# Binding-Loop Substitutions in a Nanobody Against a SURP Motif Domain

The target is a SURP motif domain-containing protein from Bilateria; the sequence shown may be one domain of it. The binder is a nanobody, a single antibody domain that usually binds through three loops, CDR1, CDR2 and CDR3. Residues are numbered sequentially along each chain, not by an antibody scheme.

Target sequence: MPSIDVIQTPIEDGKLTTEEVPTTKPSIGIIYPPPEVRNIVDKTASFVARNGPEFENRIRQNEVNNPKFNFLQPTDAYHGYYQHKVEEFKQGRGTL

Starting binder sequence: EVQLVESGGGLVQAGGSLRLSCVASGISDDLLFIAWYRQPPGNERDWVATILGSVGPYADSVKGRFTVSRDNAKNTLYLQMNSLEPEDTATYYCWDDMAGIWGQGTLVTVSS

A model of the two together, with the target as the first chain:
């Protein structure tokens, strides 16, 4: 079964926000996507980890109107998960 | 289930060009992760290029000579092969990474 090689390169995880509310706890963390979205995100992250940020920018620009790639935009709810997966693949800990 | 059918192979002189097609049928798949591989005679399949959405990385041996593209209206992915060399002789396959499905292959022979 052929597969695309997984590579690891450094990238920072999405940053935790500071807690500001004295009485309610803000959520800090990565929003976990459902399986179909996750499959696309993980495969994209493995390619980006292997090919670098210039390649990522090309996908982001070319697929800007494709909802399947919304996670490439910083404003998307799954962007943090995506960035985490890129870092995992860069470090050799990612799985597809 | 997805089915992939490659076409466009044939005999071409060195320096020539061919365009291969990979037509997908029976699908609900967006064809987001389609790859081209090739199998030279008596050898194993080698990765050639991947179409990730509409953009693809290429193997070093084909960079600058091969280009991938797609036509979503026809559920078709293309491999444009220019400046062909005898070492490009192989059976070319498309692979749908999401579905885990190979096409049947199309033979390209580049004569010197």
């Amino acid at each position: 079964m052929p597969s695309i090689d997984v590579i690891q390169t450094p990238i920072e995880d999405g940053k935790l926000t500071t807690e500001e509310v004295p009485t309610t706890k803000p959520s800090i963390g990565i929003i976990y996507p459902p399986p179909e979205v996750r499959n696309i995100v993980d495969k994209t992250a493995s390619f980006v980890a292997r090919n670098g940020p210039e390649f990522e920018n090309r996908i982001r620009q070319n697929e800007v109107n494709n909802p399947k790639f919304n996670f490439l935009q910083p404003t998307d709810a799954y962007h943090g998960y995506y960035q985490h997966k890129v870092e995992e693949f860069k470090q050799g800990r990612g799985t597809l | 289930e997805v089915q992939l059918v490659e076409s466009g192979g044939g005999l071409v002189q060195a320096g020539g060009s061919l365009r291969l097609s990979c037509v997908a049928s029976g699908i609900s798949d967006d064809l987001l992760f389609i790859a081209w591989y090739r199998q030279p005679p008596g050898n194993e399949r080698d990765w050639v290029a991947t179409i990730l959405g509409s953009v693809g990385p290429y193997a070093d041996s084909v960079k600058g000579r091969f280009t991938v593209s797609r036509d979503n209206a026809k559920n078709t992915l293309y491999l444009q092969m220019n400046s062909l060399e005898p070492e490009d002789t192989a059976t070319y396959y498309c692979w749908d990474d999401m579905a885990g499905i190979w096409g049947q292959g199309t033979l390209v022979t580049v004569s010197s």

## The site and the starting design

Structures and outcomes alike are computed: a model predicts each interface and scores it, and nothing here is measured.

The modelled site lies mostly on target helices, with a nearby loop at its edge. Its greasy centre is formed by F47, F55 and I59, joined by F69 from the loop. Charged residues surround it: K43, K68 and R58 are positive, and E63 is negative.

In the starting design, CDR2 covers the centre. The binder's L52 reaches T44, F47, F55, I59 and F69, while T50, V55 and P57 pack nearby and S54 hydrogen-bonds to E63. From CDR1, L32 and F33 add greasy contacts, and D30 forms a salt bridge with K68. From CDR3, D97 pairs with K43 and M98 packs beside it.

Each trial below alters the best design so far, and a substitution is carried forward only if the new design ranks higher.

## Trial 1: P57->Y

P57 sits in CDR2, where its compact ring packs on the target's F47 and F55. The substitution brings in a much larger aromatic side chain with a hydroxyl group.

The variant ranks far worse, so P57 stays. The model finds no dependable placement for Y57, which leaves no contacts to interpret. Tyrosine's bulk may be hard to fit here, but that is only an inference.

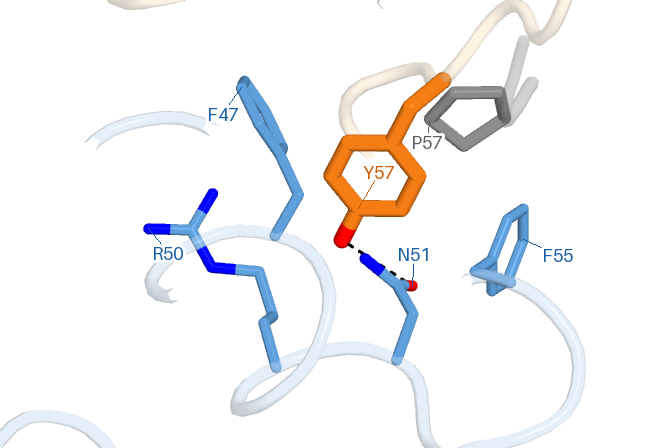
Close-up of P57->Y, with the old side chain in gray, the new one in orange and target residues F47, R50, N51 and F55 in blue. In every panel, a dashed line is a polar contact in that particular model; the text goes by what most predictions agree on, which may be fewer bonds.

## Trial 2: L52->I

L52, at the middle of CDR2, touches T44, F47, F55, I59 and F69. Isoleucine has the same number of atoms and is just as greasy, but it branches closer to the backbone.

The calculation favors this substitution, and I52 enters the best design so far. I52 itself keeps F47, F55 and F69 but loses T44 and I59. Those two are picked up by neighbours, T44 by F33 and I59 by V55, although V55 gives up F55. The change in side-chain shape may suit the site better, but the contacts alone do not settle why.

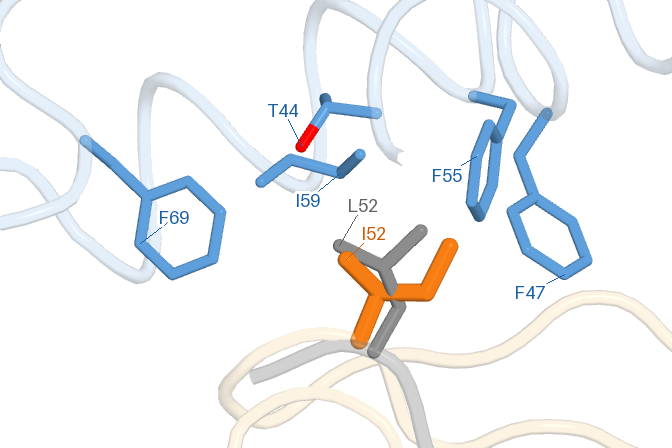
Close-up of L52->I with target residues T44, F47, F55, I59 and F69.

## Trial 3: F33->L + T50->I

F33 in CDR1 packs on I40, K43 and T44. T50, at the start of CDR2, packs on F47. One substitution removes an aromatic ring; the other replaces a small polar side chain with a larger greasy one.

Together they are expected to reduce affinity sharply, and neither is kept. L33 retains only K43, whereas I50 holds F47 and adds F55. The binder also shifts on the target, and L32 loses K68 and F69. The smaller leucine probably covers less of the surface, but the pair does not show which substitution does the harm.

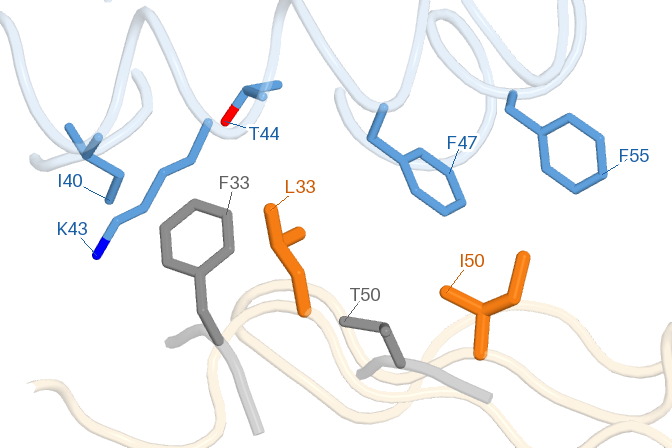
Close-up of F33->L + T50->I with target residues I40, K43, T44, F47 and F55.

## Trial 4: T50->I + G56->S

T50->I returns with a different partner. T50 packs on F47, while G56, further along CDR2, makes only slight contact with F55. Serine gives position 56 a small polar side chain.

This pair ranks worse, and the best design so far is unchanged. I50 still packs on F47, and S56 grazes R58 instead of F55. The pose moves again, costing L32 its contact with F69 and P57 its contact with F47. The added side chains may disturb a close fit, though the two effects cannot be separated.

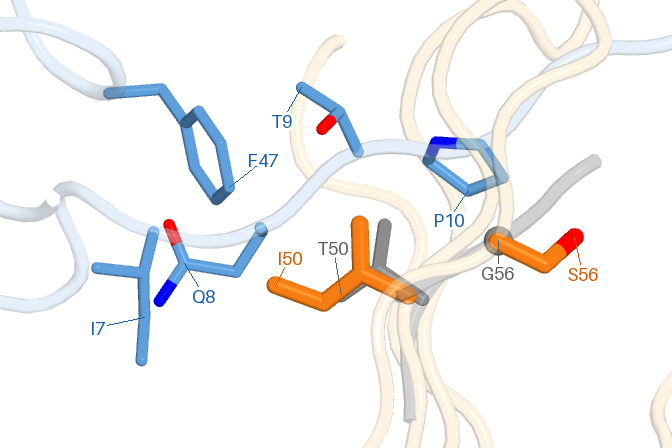
Close-up of T50->I + G56->S, the old binder laid onto the new pose, with target residues I7, Q8, T9, P10 and F47.

## Trial 5: P57->T + D97->W

P57 now packs on F47, N51 and F55. D97 in CDR3 packs on K43 and forms a salt bridge with it. Threonine is small and partly polar; tryptophan is large, aromatic and uncharged.

Predicted binding is reduced, so both original residues remain. T57 keeps only F55. W97 gains F47 and the target's L96 while still packing on K43, but it cannot form the salt bridge. Losing that charge pairing may outweigh the added surface, with the change at 57 possibly contributing.

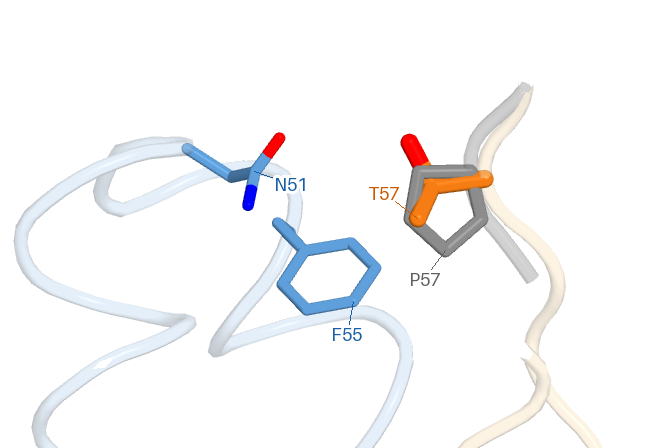
Close-up of P57->T, the old binder laid onto the new pose, with target residues N51 and F55.

## Trial 6: D97->E

Here position 97 changes alone. D97 packs on K43 and pairs with its charge; glutamate carries the same negative charge on a side chain one carbon longer.

The variant ranks lower, and D97 is retained. E97 makes only light contact with K43 and F47, and the salt bridge is gone. In this version of the interface, the extra length probably places the charge less well.

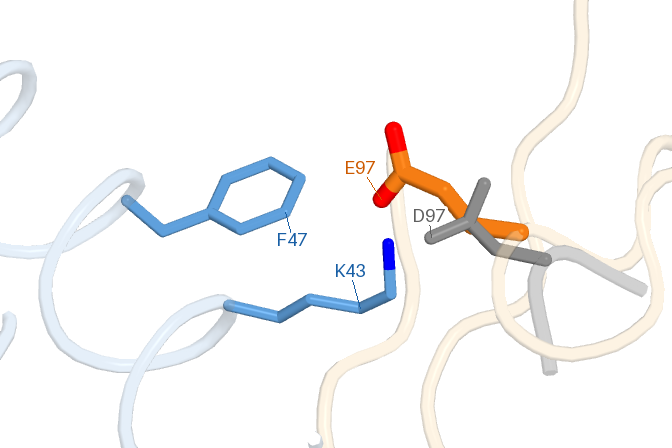
Close-up of D97->E with target residues K43 and F47.

## Trial 7: S54->R

S54 in CDR2 bonds to E63 twice over, through its backbone and through its side chain. Arginine is far longer and positively charged.

Predicted binding is essentially unchanged, so the best design so far keeps S54. The backbone hydrogen bond survives, and R54 packs against E63 in place of the serine side chain's hydrogen bond. Attraction between opposite charges may make up for the lost bond.

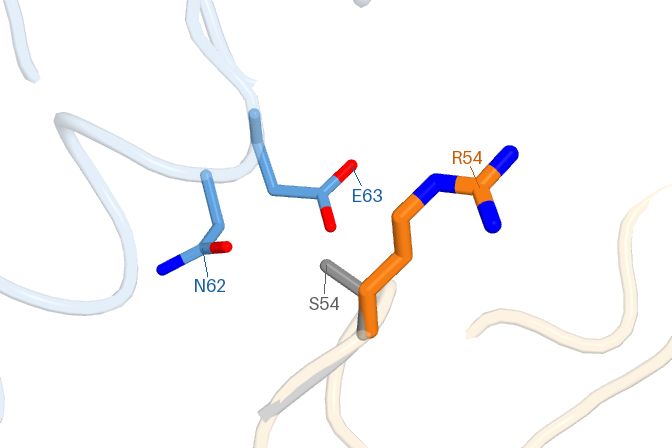
Close-up of S54->R with target residues N62 and E63.

## Trial 8: D30->Y + F33->Y

Both substitutions fall in CDR1. D30 forms a salt bridge with K68, and F33 packs on I40, K43 and T44. Tyrosine removes the charge at 30 and adds a hydroxyl group at 33.

The calculation strongly disfavors the pair, which is dropped. Y33 makes new hydrogen bonds, to the backbone of I40 and to T44, and packs on K43 and F47. Y30 has no lasting contact with the target. Loss of the charge pairing with K68 may contribute, but the result cannot be assigned to either tyrosine.

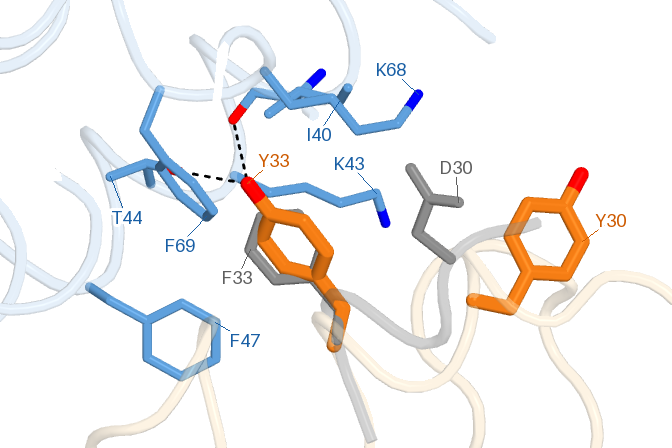
Close-up of D30->Y + F33->Y with target residues I40, K43, T44, F47, K68 and F69.

## Trial 9: I52->F + P57->G

I52 packs on F47, F55 and F69, and P57 on F47, N51 and F55. The substitutions enlarge the first side chain and remove the second.

This variant ranks far worse, leaving I52 and P57 in place. F52 holds F47 and F55 but loses F69, and G57 has little more than a trace of contact with F55. F33 gains F69 and W47 gains F47, evidently without rescuing the score. Glycine has no side chain to cover the surface, which is one likely cost; the bulk of F52 may be another.

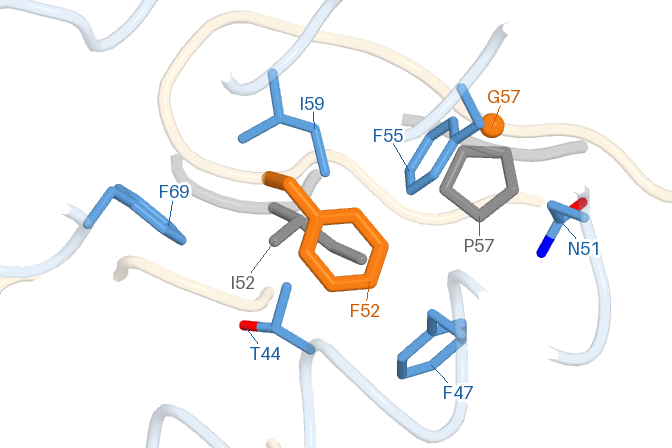
Close-up of I52->F + P57->G with target residues T44, F47, N51, F55, I59 and F69.

## Trial 10: P57->Q + G100->E

P57 again starts from its packing on F47, N51 and F55. G100 in CDR3 has no steady contact with the target. Glutamine brings a flexible polar side chain, and glutamate a negative charge.

The pair is expected to enhance affinity, and both substitutions join the best design so far. Q57 hydrogen-bonds to N51 and still packs on F55. E100 makes no steady contact in this model. A polar partner for N51 is a plausible benefit, but the separate contribution of E100 remains unknown.

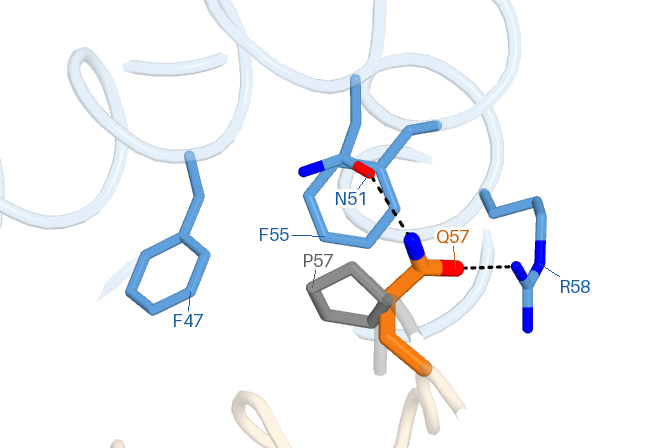
Close-up of P57->Q with target residues F47, N51, F55 and R58.

## Trial 11: G56->L

G56 contributes through its backbone, which hydrogen-bonds to R58. Leucine adds a sizeable greasy side chain.

The variant ranks worse, and G56 remains. L56 preserves the backbone bond, but its side chain gains no listed contact. Around it, T50 loses F47 and I52 loses F69, while F33 picks up F69. The extra bulk probably disturbs its neighbours without finding a greasy surface of its own.

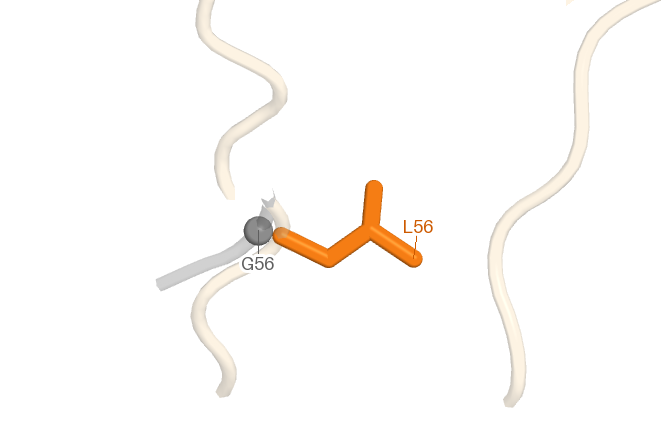
Close-up of G56->L, with no target residue close enough to be drawn.

## Trial 12: L32->F + V55->P

L32 in CDR1 packs on I40, K68 and F69. V55 in CDR2 packs on F55, R58, I59 and N62. The pair swaps leucine for an aromatic ring and valine for a rigid proline.

Predicted binding is greatly reduced, so neither substitution is adopted. The model cannot place either new residue with confidence. There are no reliable contacts to explain the drop, or to divide it between the two.

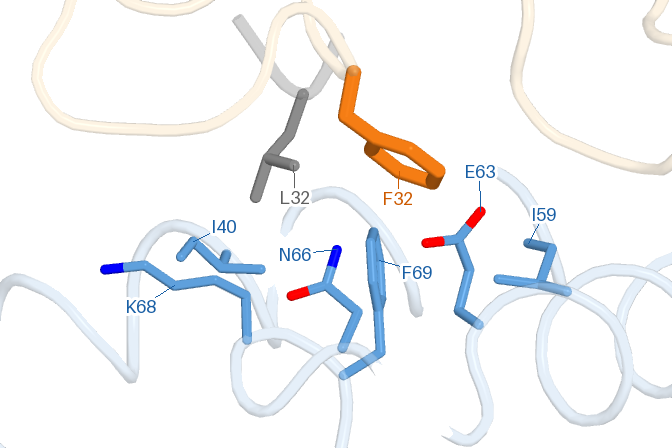
Close-up of L32->F, the variant laid onto the earlier design's pose, with target residues I40, I59, E63, N66, K68 and F69.

## Trial 13: G56->P + D97->E

D97->E returns, now in a design carrying Q57 and E100 and alongside a change at 56. G56 offers its backbone bond to R58; D97 packs on K43 and forms a salt bridge with it. Proline stiffens the chain at 56.

This combination ranks better, and P56 and E97 are carried forward. P56 keeps the bond to R58. E97 packs on K43 and bonds to it through its backbone. W47 and Q57 gain F47, and I52 gains I59, although D30 loses K68, F33 loses I40 and M98 loses K43. Fuller contact around the greasy centre may outweigh those losses. Glutamate alone ranked lower earlier, so its surroundings appear to matter, but P56 cannot be given sole credit.

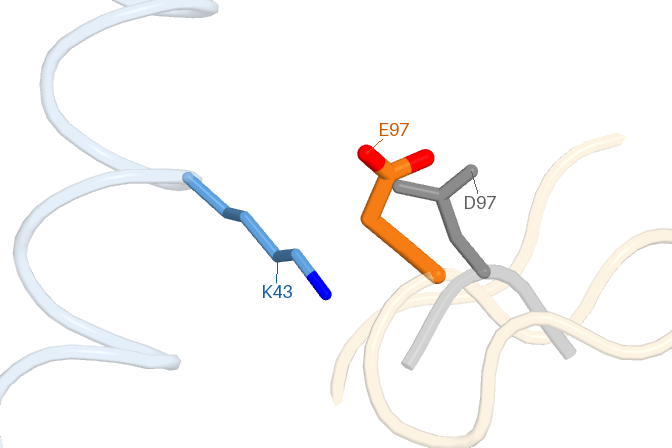
Close-up of D97->E with target residue K43.

## Trial 14: I52->V + E97->Q

I52 now packs on F47, F55, I59 and F69, while E97 packs on K43 and makes its backbone bond there. Valine is one carbon smaller than isoleucine; glutamine resembles glutamate without the charge.

The pair ranks far lower and is not retained. V52 loses I59. Q97 packs on K43 and F47 but loses the backbone bond, and M98 loses its own to N39. D30 recovers its salt bridge with K68, which does not compensate. Less greasy bulk and a missing negative charge beside K43 are both plausible causes.

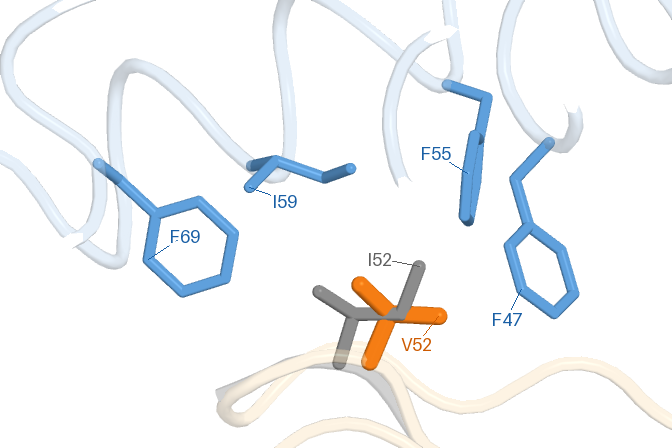
Close-up of I52->V with target residues F47, F55, I59 and F69.

## Trial 15: Q57->H + E100->K

Q57 packs on F47, N51 and F55 and hydrogen-bonds to N51. E100 now forms a salt bridge with K43. Histidine is a polar ring, and lysine reverses the charge at 100.

Affinity is expected to fall steeply, and the best design so far stands. H57 keeps the hydrogen bond to N51 and packs on N51 and F55, but loses F47. K100 lies close to K43, so two positive charges face each other. That repulsion is a likely contributor, though histidine's share is untested.

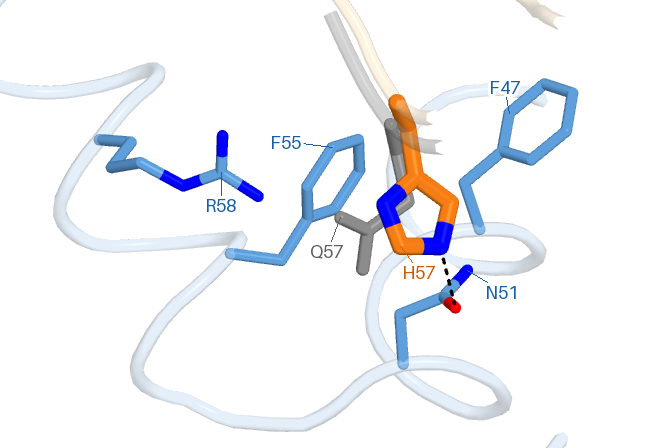
Close-up of Q57->H with target residues F47, N51, F55 and R58.

## Trial 16: D29->S + E100->T

D29 in CDR1 has no steady contact with the target, whereas E100 pairs with K43. Both substitutions replace an acidic side chain with a small, uncharged polar one.

The calculation sees practically no difference, and the original pair is kept. S29 still makes no steady contact, and T100 only grazes K43. The salt bridge from E100 may therefore add little, unless the change at 29 hides its loss.

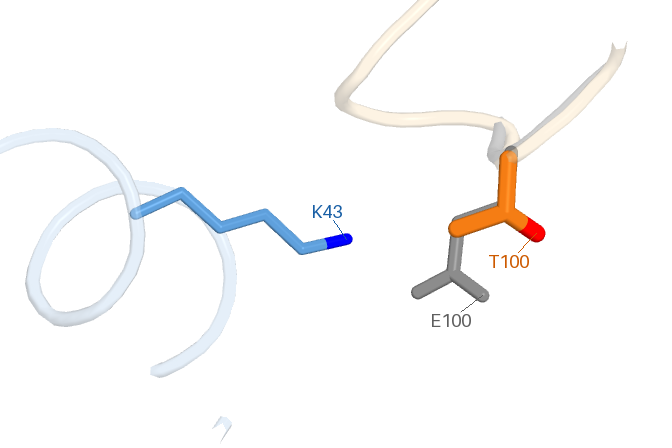
Close-up of E100->T with target residue K43.

## Trial 17: I52->V + Q57->V

I52 packs on F47, F55, I59 and F69. Q57 packs on F47, N51 and F55 and hydrogen-bonds to N51. Valine shortens the first side chain and makes the second wholly greasy.

The variant ranks worse, so I52 and Q57 remain. V52 keeps all four contacts, but V57 holds only F47. The backbone bonds from P56 to R58 and from E97 to K43 also disappear. Valine cannot replace glutamine's hydrogen bond to N51, a probable part of the cost, though the pair leaves the causes mixed.

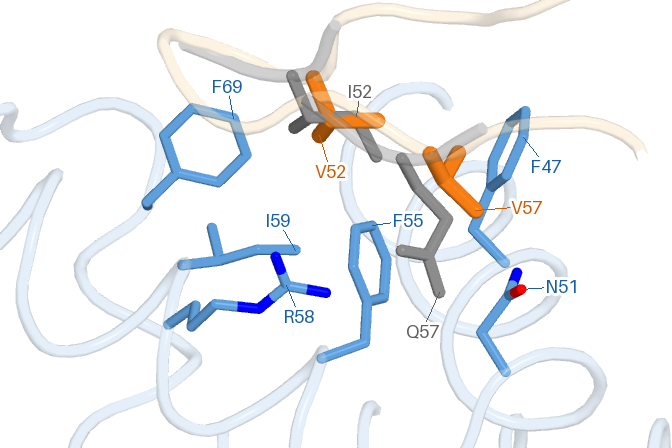
Close-up of I52->V + Q57->V with target residues F47, N51, F55, R58, I59 and F69.

## The best design overall

The best design is the one reached in trial 13. It carries L52->I, G56->P, P57->Q, D97->E and G100->E, and it ranks far better than the starting design in the calculation.

Final binder sequence: EVQLVESGGGLVQAGGSLRLSCVASGISDDLLFIAWYRQPPGNERDWVATIIGSVPQYADSVKGRFTVSRDNAKNTLYLQMNSLEPEDTATYYCWDEMAEIWGQGTLVTVSS

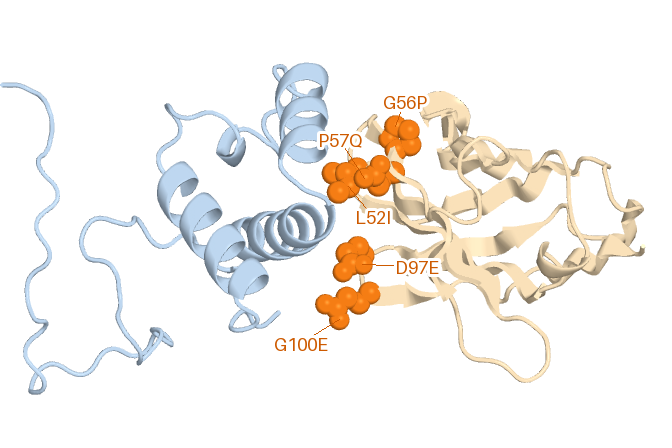
The whole final complex, with the target in pale blue, the binder in pale orange and the side chains that differ from the start as orange spheres.

## What this target wants from a binder

The predictions favor a CDR2 that fills the greasy centre and meets the polar rim. Position 52 carries the core, packing on F47, F55, I59 and F69. Isoleucine ranks above leucine there in a direct comparison, while phenylalanine and valine appear only in pairs that lose. Position 57 seems to want a side chain that packs on F55 and hydrogen-bonds to N51, as glutamine does. Histidine keeps that bond yet belongs to a losing pair, so the bond alone is no guarantee. Tyrosine, tested alone, is strongly disfavored.

At position 56, the backbone bond to R58 is useful, but leucine's bulk is not. Proline is acceptable in the best combination. Position 54 is more tolerant, with serine and arginine both able to engage E63.

Near K43, the predictions lean towards negative charge. At 97, aspartate ranks above glutamate in the earlier interface, yet glutamate works in the later one, so the choice depends on context. At 100, glutamate appears useful but not essential; lysine is best avoided, since it sets like charges together.

The evidence is less certain elsewhere. F33 and T50 are best left alone, because their replacements occur only in losing pairs. The same caution applies to L32 and V55, which were changed only together. The salt bridge from D30 to K68 looks dispensable, as the best design lacks it. Overall, the predictions favor a snug greasy centre with matched polar and charged partners around it, and they count against bulk that finds no surface to cover.